# Fitting an antibody Fv to a CAP domain surface

A site that mixes aromatic rings, exposed backbone and charged side chains poses an awkward chemical problem: a binder has to cover the apolar patches while compensating every polar group it takes out of water. The target here, a CAP domain-containing protein from Rhodobacterales, presented such a surface to an antibody Fv.

Target sequence: MAASSIPNGLRFTVDPRAQGQASASLAGEVNEMRRQQGLPLLRSLGELDRIAAARAADMARNGYFSHYDARGETVIKRVRESGLSSCRTSENIAFGQDTPLQTAIEWMRSPGHRKAMLDSKVDYIGTARAVAQGRAYWVAVFSRLC

Starting Fv: VH: QVQLQQSGPGLVKPSGTLSLTCAVSGASIADGGYWSWVRQSPGRGLEWIGGIFATGFAHYSPSLKSRVTMSVDQPKNQFSLHLTSVTAADTAVYYCARGGPNLDYWGQGTLVTVSS VL: DIQLTQSPSSLSVSVGDRVTITCRASQAIGSNLAWYQQKPGKAPKLLLYAASSLASGVPSRFSGSGSGTDFTLTISSLQPEDFATYYCQHSEDLIFFGGGTKVEIK

A model of the two together, with the target as the first chain:
């Protein structure tokens, strides 16, 4: 394949091949913060991991950073479409951290992100990471199944 | 290499509409990405105006949201900025750029002067 | 809105000097901070992202540090091509830039 046949879309901000990977270690770091606050630990759920992975990959592929995707939709709609019986859903996103620990610490320092991590009314978590040209996107999806 | 080439008039009358277009080469807007406009003036420095996806969904700066629209022309591989009801405060150098969290590629800049 | 305040607004320095520029966010933004260099008549150029990661092709004399609210750009030994204006930028809640720091010859 000639180099000129692949546009610069494989560079840092746009990588159409970026893939998300579930991050059990990020889920573990979130649960450690919850344990330190006396909260119940969240249970990992494979479908939430897949949703988080798709969110991370979408941001990496399209080079944006927002709870709203190209359709103007949030993770709430993705969870609803998945068929999970969720009655409460929220999302934390992060960009640029090297490790799950750094990500969780920085979320704890941000009031909105901390509120989501320490929500006493959710019981499941999905977590993921995607990388585009060395820039990491992190996603945690929090849900209550009812 | 991604290149962004701007076009549009450099002089706009007060209360008129500022319109600029950014032509993209080296990448296809249809493949995705997030395409932004930024402006720069001595009094306000760099100011992000908004960003748009290939789908036409856009985010806009809260301070400009009521006067700004952006659009994408996928067949022409271009995206555009429209700012209505302009005043002298809208005089600035306007840049198109690619990226979301960081703006990696920038157009050459267009000075737009709002003057009667 | 999360405001970014840069200081100083300008510096008069000599080639070879160590240059330090600061950027403070009004609320915590984690490590979601970038630095740009702009020379007169040119578009800004990305220098650093994620507070401390060098963009492609950027010389190692540039470095960044910080997280949360306080960030620093350092040029370890200023070169003639480094006279420019430097901007910080975050994308934590939409995109906002700092007011800039002009680095000029003494």
């Amino acid at each position: 394949m000639a180099a000129s046949s692949i546009p610069n879309g494989l560079r840092f901000t746009v990588d159409p091949r970026a893939q998300g990977q579930a991050s059990a270690s990020l889920a573990g770091e979130v649960n450690e913060m919850r344990r330190q606050q006396g909260l119940p630990l969240l249970r990992s759920l494979g479908e939430l991991d897949r949703i988080a992975a798709a969110r991370a990959a979408d941001m990496a592929r399209n080079g944006y950073f927002s709870h709203y995707d190209a359709r103007g939709e949030t993770v709430i709609k993705r969870v609803r479409e998945s068929g999970l019986s969720s009655c409460r859903t929220s999302e934390n996103i992060a960009f640029g951290q090297d490790t799950p620990l750094q990500t969780a610490i920085e979320w704890m320092r941000s009031p909105g992100h901390r509120k989501a991590m320490l929500d006493s009314k959710v019981d499941y978590i999905g977590t993921a990471r995607a990388v585009a040209q060395g820039r990491a996107y992190w996603v945690a999806v929090f849900s209550r199944l009812c | 290499q991604v290149q962004l080439q701007q076009s549009g008039p450099g002089l706009v009358k007060p209360s008129g509409t500022l319109s600029l277009t950014c032509a993209v080469s080296g990448a296809s807007i249809a493949d995705g990405g997030y395409w932004s406009w930024v402006r720069q003036s001595p009094g306000r420095g760099l100011e992000w105006i908004g960003g748009i996806f290939a789908t036409g969904f856009a985010h806009y700066s809260p301070s400009l949201k009521s006067r700004v629209t952006m659009s994408v022309d996928q067949p022409k591989n271009q995206f555009s900025l429209h700012l209505t009801s302009v005043t002298a405060a809208d005089t600035a150098v306007y840049y198109c750029a690619r990226g979301g969290p960081n703006l990696d590629y920038w157009g050459q800049g267009t000075l737009v002067t709002v003057s009667s | 809105d999360i405001q970014l305040t840069q200081s100083p607004s300008s510096l008069s320095v000599s080639v070879g000097d160590r240059v330090t520029i600061t950027c403070r966010a009004s609320q915590a933004i984690g490590s979601n901070l970038a630095w740009y260099q702009q020379k007169p008549g040119k578009a800004p150029k990305l220098l650093l992202y994620a507070a401390s990661s060098l963009a492609s092709g950027v010389p190692s004399r540039f470095s960044g540090s910080g997280s949360g609210t306080d960030f620093t750009l350092t040029i370890s030994s200023l070169q003639p091509e480094d006279f420019a204006t430097y901007y910080c930028q975050h994308s934590e809640d939409l995109i906002f830039f700092g007011g800039g720091t002009k680095v000029e010859i003494k």

All structures were computed, and each outcome was a prediction about binding rather than a measurement. Antibody residues carry HC or LC for the heavy or light chain, numbered sequentially along each; unprefixed residues belong to the target.

In the starting model, HC Y34, HC F53 and HC F57 lay along the target stretch from N62 to G72. HC G100 made a backbone hydrogen bond with G63, and HC P101 sat against Y64, F65, F95 and Y137. The light chain reached G96, Q102, E106 and R135. Each variant was compared with the best design so far, the parent sequence.

## 1. LC position 31

Changing S to V at position 31 of the LC was predicted to boost binding greatly. This CDR-L1 serine had hydrogen-bonded to Q102 and E106, whereas valine rested on G96 and Q97. Packing was lost between HC N102 and R135 and between LC A50 and G96. Apolar cover here may have been worth more than hydrogen bonds that competed with water. The variant became the parent sequence.

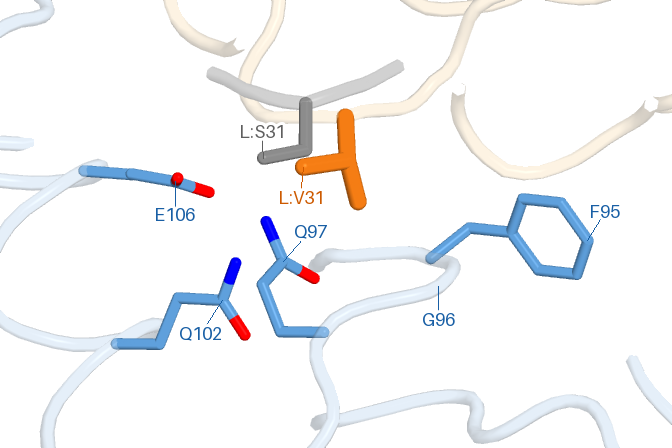
LC S to V at position 31 near G96, Q97, Q102 and E106, with the old side chain gray, the new one orange and target residues blue. Only one of the repeated predictions is pictured each time, with dashes for its possible hydrogen bonds; the text goes by what most predictions agree on, which may be fewer bonds.

## 2. HC position 53

With F to N at position 53 of the HC, the variant scored far below the parent sequence. The CDR-H2 ring had covered Y64, D69 and A70, and the mutant could not be placed reliably. A small polar amide was probably a poor substitute for that broad hydrophobic face.

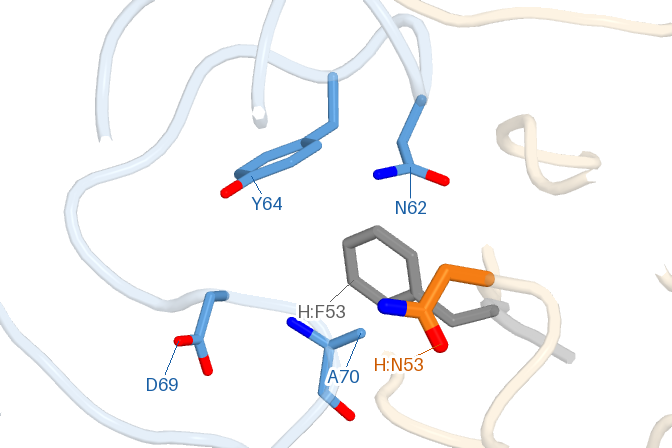
HC F to N at position 53, overlaid on the parent pose beside Y64, D69 and A70.

## 3. LC position 30

The LC mutation G to M at position 30 was expected to give a much weaker binder. Glycine had only grazed Q97 and E106, and methionine yielded no dependable complex. Either its bulk or the loss of glycine's backbone freedom could have disturbed CDR-L1.

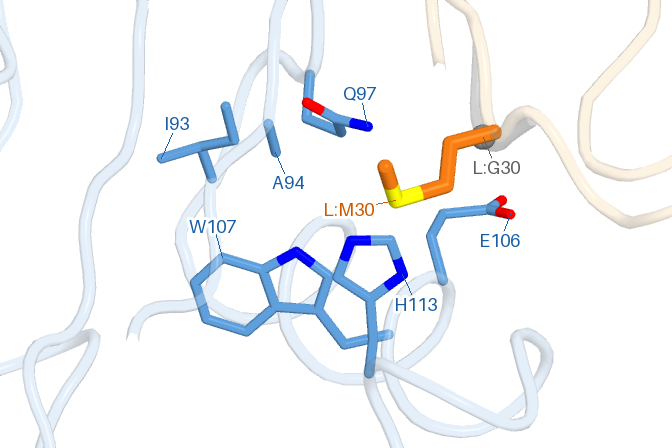
LC G to M at position 30, with Q97, E106, W107 and H113.

## 4. LC position 49

Exchanging Y for L at position 49 of the LC left predicted binding about the same. The framework tyrosine had leaned on F12 and R135, and leucine kept only the R135 contact. Neither the ring nor its reach to F12 seemed essential, but the mutation was not retained.

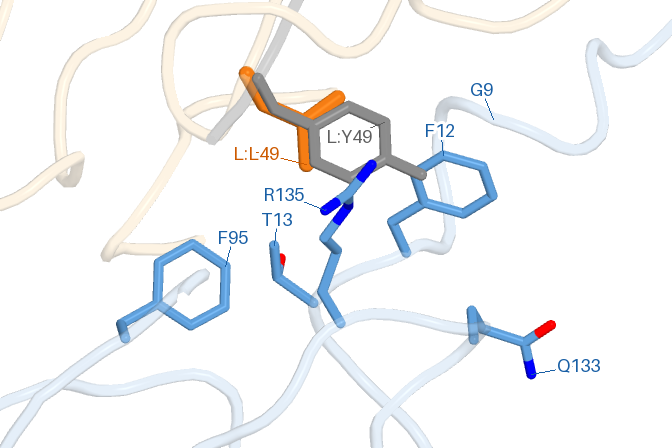
LC Y to L at position 49, with F12, F95 and R135.

## 5. LC position 56

A variant carrying S to V at position 56 of the LC scored roughly level with the parent sequence. Neither residue held a lasting target contact from this part of CDR-L2, so the added apolar surface presumably had nothing to bury. Serine stayed.

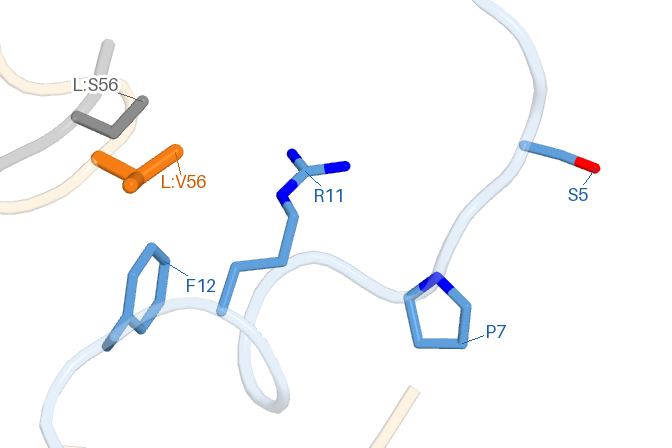
LC S to V at position 56, with S5, P7, R11 and F12.

## 6. HC position 34

On mutation of Y to S at position 34 of the HC, the modelled interface deteriorated sharply. This CDR-H1 tyrosine had lain against Y64 while its backbone bonded to that of N62. Serine kept neither interaction, the Fv shifted, HC F57 left A70 and LC Y49 left R135. The ring apparently helped set the whole binding orientation.

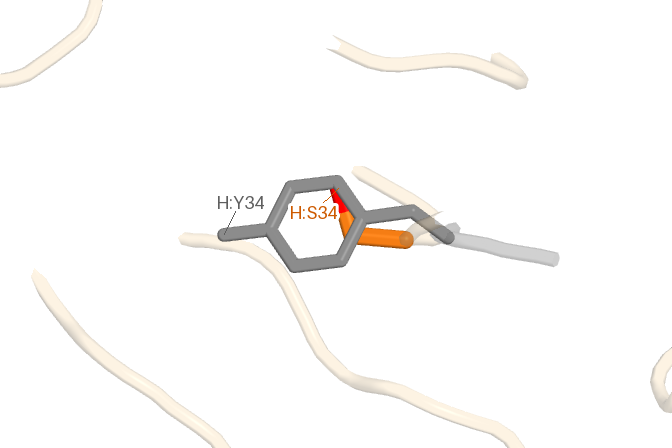
HC Y to S at position 34, with the parent overlaid on the new pose and no target residue near enough to draw.

## 7. HC position 104

Going from D to E at position 104 of the HC made little difference to predicted binding. In the parent sequence this CDR-H3 aspartate touched F12. The longer glutamate formed a salt bridge with R135, and LC A50 regained G96. The cost of desolvating and ordering a flexible side chain may have cancelled those gains, and aspartate remained.

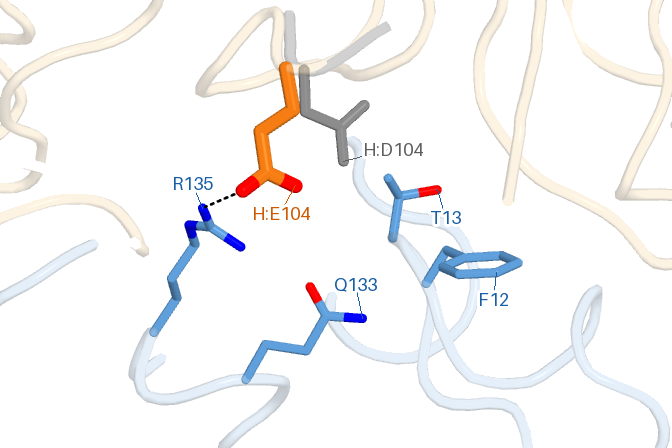
HC D to E at position 104, with F12, Q133 and R135.

## 8. HC position 99

G to V at position 99 of the HC was predicted to diminish binding severely. Glycine had merely brushed G63, but it immediately preceded HC G100 and HC P101, which fitted closely against the target. Valine gave no trustworthy pose, perhaps because a branched side chain distorted this stretch of CDR-H3.

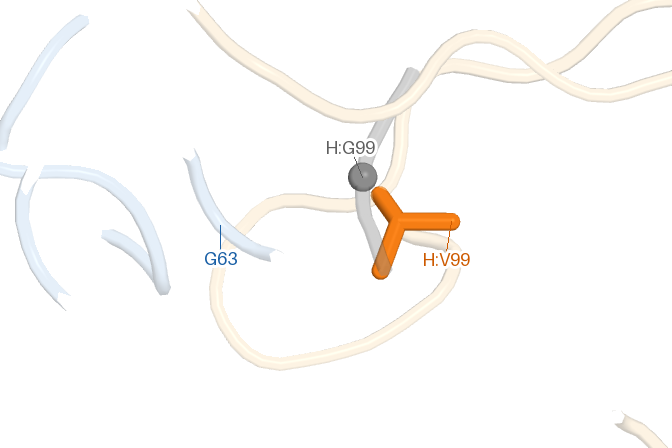
HC G to V at position 99, overlaid on the parent pose near G63.

## 9. HC position 33

The variant with G to P at position 33 of the HC was expected to be a far weaker binder. Glycine had made only glancing contact with N62, and the mutant's placement was uncertain. Proline restricts the backbone and lacks an amide hydrogen, so it may have upset the seating of neighbouring HC Y34.

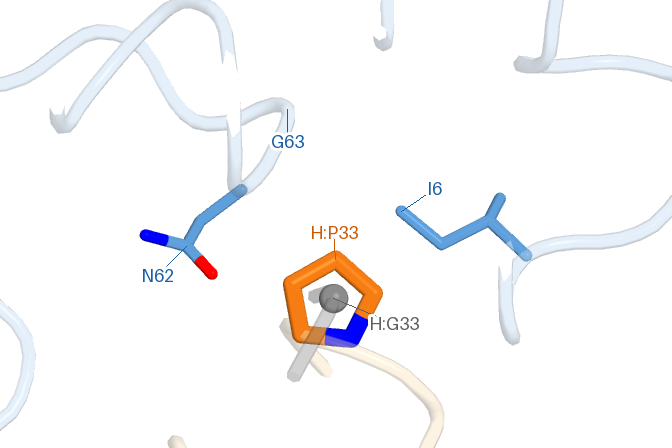
HC G to P at position 33, with I6, N62 and G63.

## 10. HC position 34

Substituting Y to M at position 34 of the HC gave a variant that scored far below the parent sequence. The Y64 packing and N62 backbone bond disappeared, and the pose moved. Since methionine fared like serine, hydrophobicity alone seemed insufficient, and the flat, rigid shape of tyrosine probably mattered.

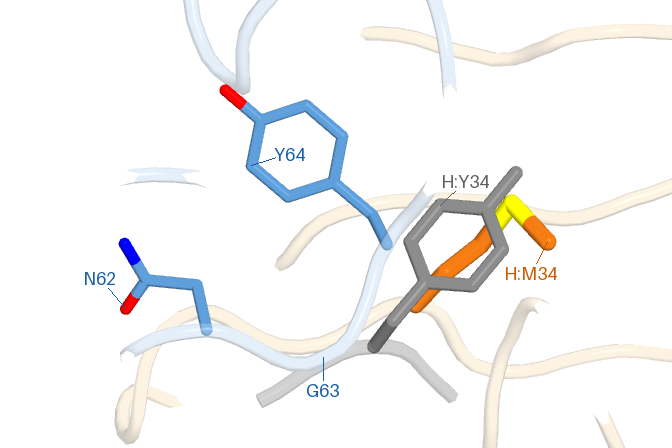
HC Y to M at position 34, with N62, G63 and Y64.

## 11. HC position 99

With G to L at position 99 of the HC, the modelled interface deteriorated drastically. Glycine's light touch on G63 gave way to a complex too uncertain to interpret. Leucine branches farther from the backbone than valine, which suggested a general difficulty with bulk here.

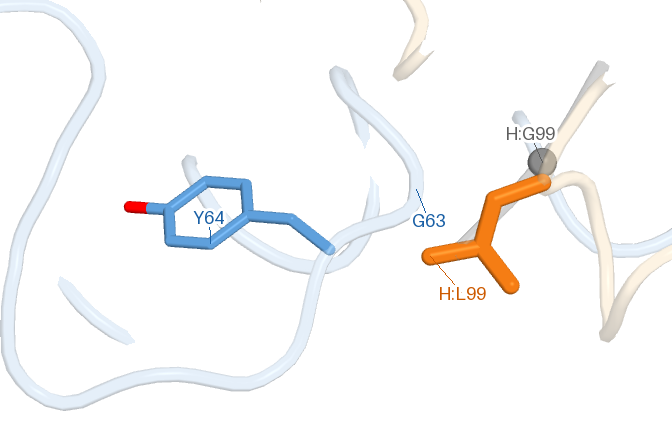
HC G to L at position 99, overlaid on the parent pose near G63 and Y64.

## 12. HC position 103

L to I at position 103 of the HC was predicted to boost binding. Neither isomer touched the target consistently, so the contacts did not explain the gain, although an indirect effect on CDR-H3 shape was possible. The mutation joined LC V31 in the parent sequence.

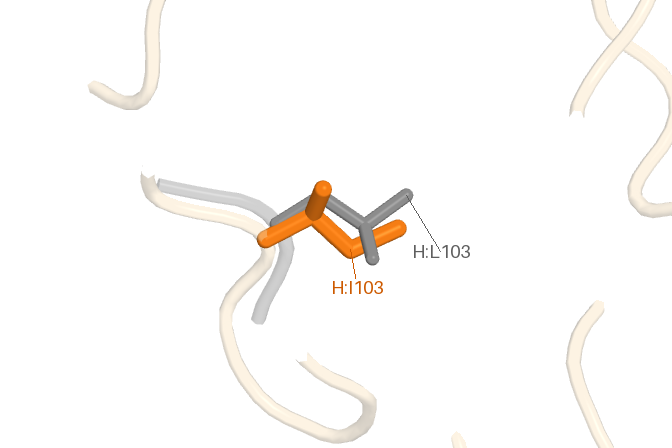
HC L to I at position 103, with no target residue close enough to show.

## 13. HC position 53 and LC position 31

Combining F to M at position 53 of the HC with V to R at position 31 of the LC was expected to make a much weaker binder. Methionine kept the contacts with Y64 and A70 but lost D69. Arginine gave up G96, lay along Q97, Q102 and E106, and formed a salt bridge with E106. That ion pair apparently could not offset the altered packing, though the loss could not be assigned to either mutation. Both were dropped.

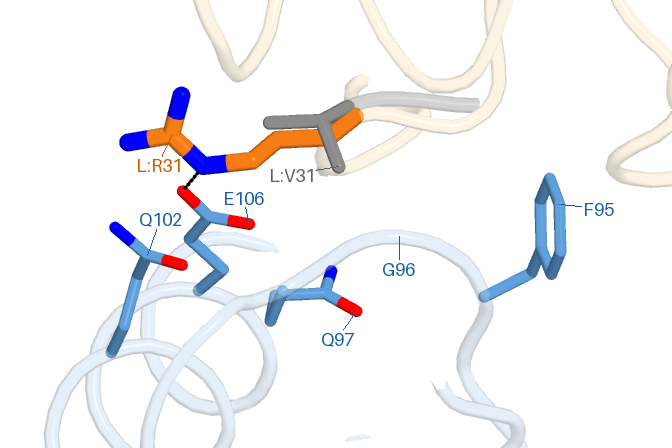
LC V to R at position 31, with G96, Q97, Q102 and E106.

## 14. HC position 99 and LC position 52

This variant paired G to Q at position 99 of the HC with S to R at position 52 of the LC, and it scored below the parent sequence. Glutamine, like glycine, just skimmed G63. Where serine had lacked a stable contact, arginine made a salt bridge with D98 but also approached the positive charge of R135.

LC E92 gained a hydrogen bond to H113, and HC H59 traded its bond to the Y68 backbone for packing, while HC G33 and HC Y34 lost their backbone bonds to N62. Charge repulsion or the loosened CDR-H1 could have been responsible, and neither mutation was kept.

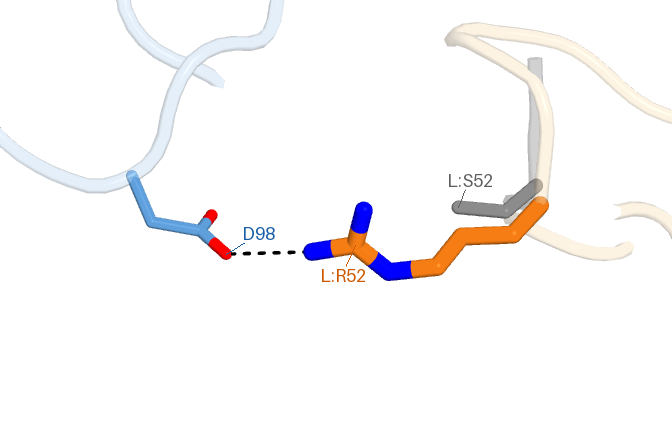
LC S to R at position 52 near D98, with the parent overlaid on the new pose.

## 15. HC position 59 and LC position 49

When H to Q at position 59 of the HC accompanied Y to N at position 49 of the LC, the modelled interface improved. Glutamine hydrogen-bonded to S66, replacing histidine's bond to the Y68 backbone. Asparagine preserved tyrosine's packing against R135 and added a hydrogen bond, and the backbones of LC S53 and LC L54 also bonded to that arginine. A small amide may have let R135 settle among neutral acceptors, but the contributions of the two mutations were not separated. Both were carried forward.

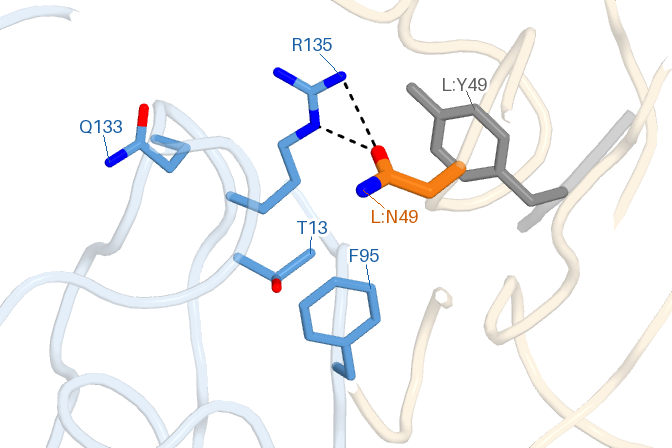
LC Y to N at position 49, with T13, F95, Q133 and R135.

## The resulting design and the site's preferences

Variant 15 was the best overall and scored far above the starting Fv, with a confidently modelled interface. It carried LC V31, LC N49, HC Q59 and HC I103.

Final Fv: VH: QVQLQQSGPGLVKPSGTLSLTCAVSGASIADGGYWSWVRQSPGRGLEWIGGIFATGFAQYSPSLKSRVTMSVDQPKNQFSLHLTSVTAADTAVYYCARGGPNIDYWGQGTLVTVSS VL: DIQLTQSPSSLSVSVGDRVTITCRASQAIGVNLAWYQQKPGKAPKLLLNAASSLASGVPSRFSGSGSGTDFTLTISSLQPEDFATYYCQHSEDLIFFGGGTKVEIK

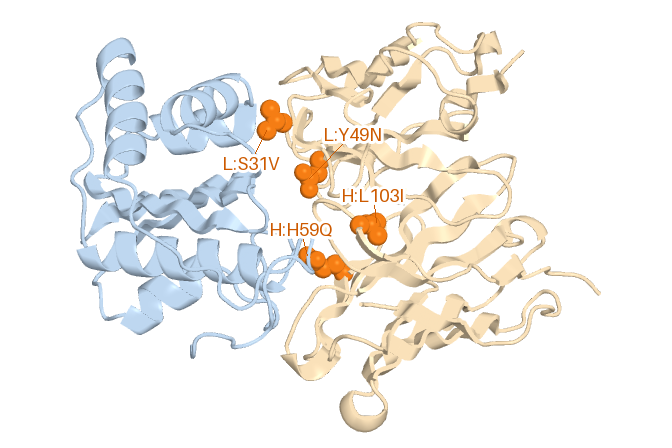
The final complex, with the target pale blue, the Fv pale orange and the mutated side chains as orange spheres.

The predictions favored a heavy chain that kept aromatic rings at HC 34 and HC 53 around Y64, together with backbone hydrogen bonds to N62 and G63. HC F57 and HC P101 supplied further packing, although neither was varied. On the light chain, the clearest predicted gain came from compact, apolar LC V31 over G96 and Q97. Isoleucine was preferred at HC 103, and neutral amides at HC 59 and LC 49, facing S66 and R135, were favored as a pair.

The models argued against removing the rings at HC 34 and HC 53 or replacing the glycines at HC 33, HC 99 and LC 30, however slight their contacts looked. No variant that added a salt bridge scored above its parent sequence. By these predictions, the site was best served by close packing, neutral hydrogen bonds and glycine wherever those loops skimmed its surface.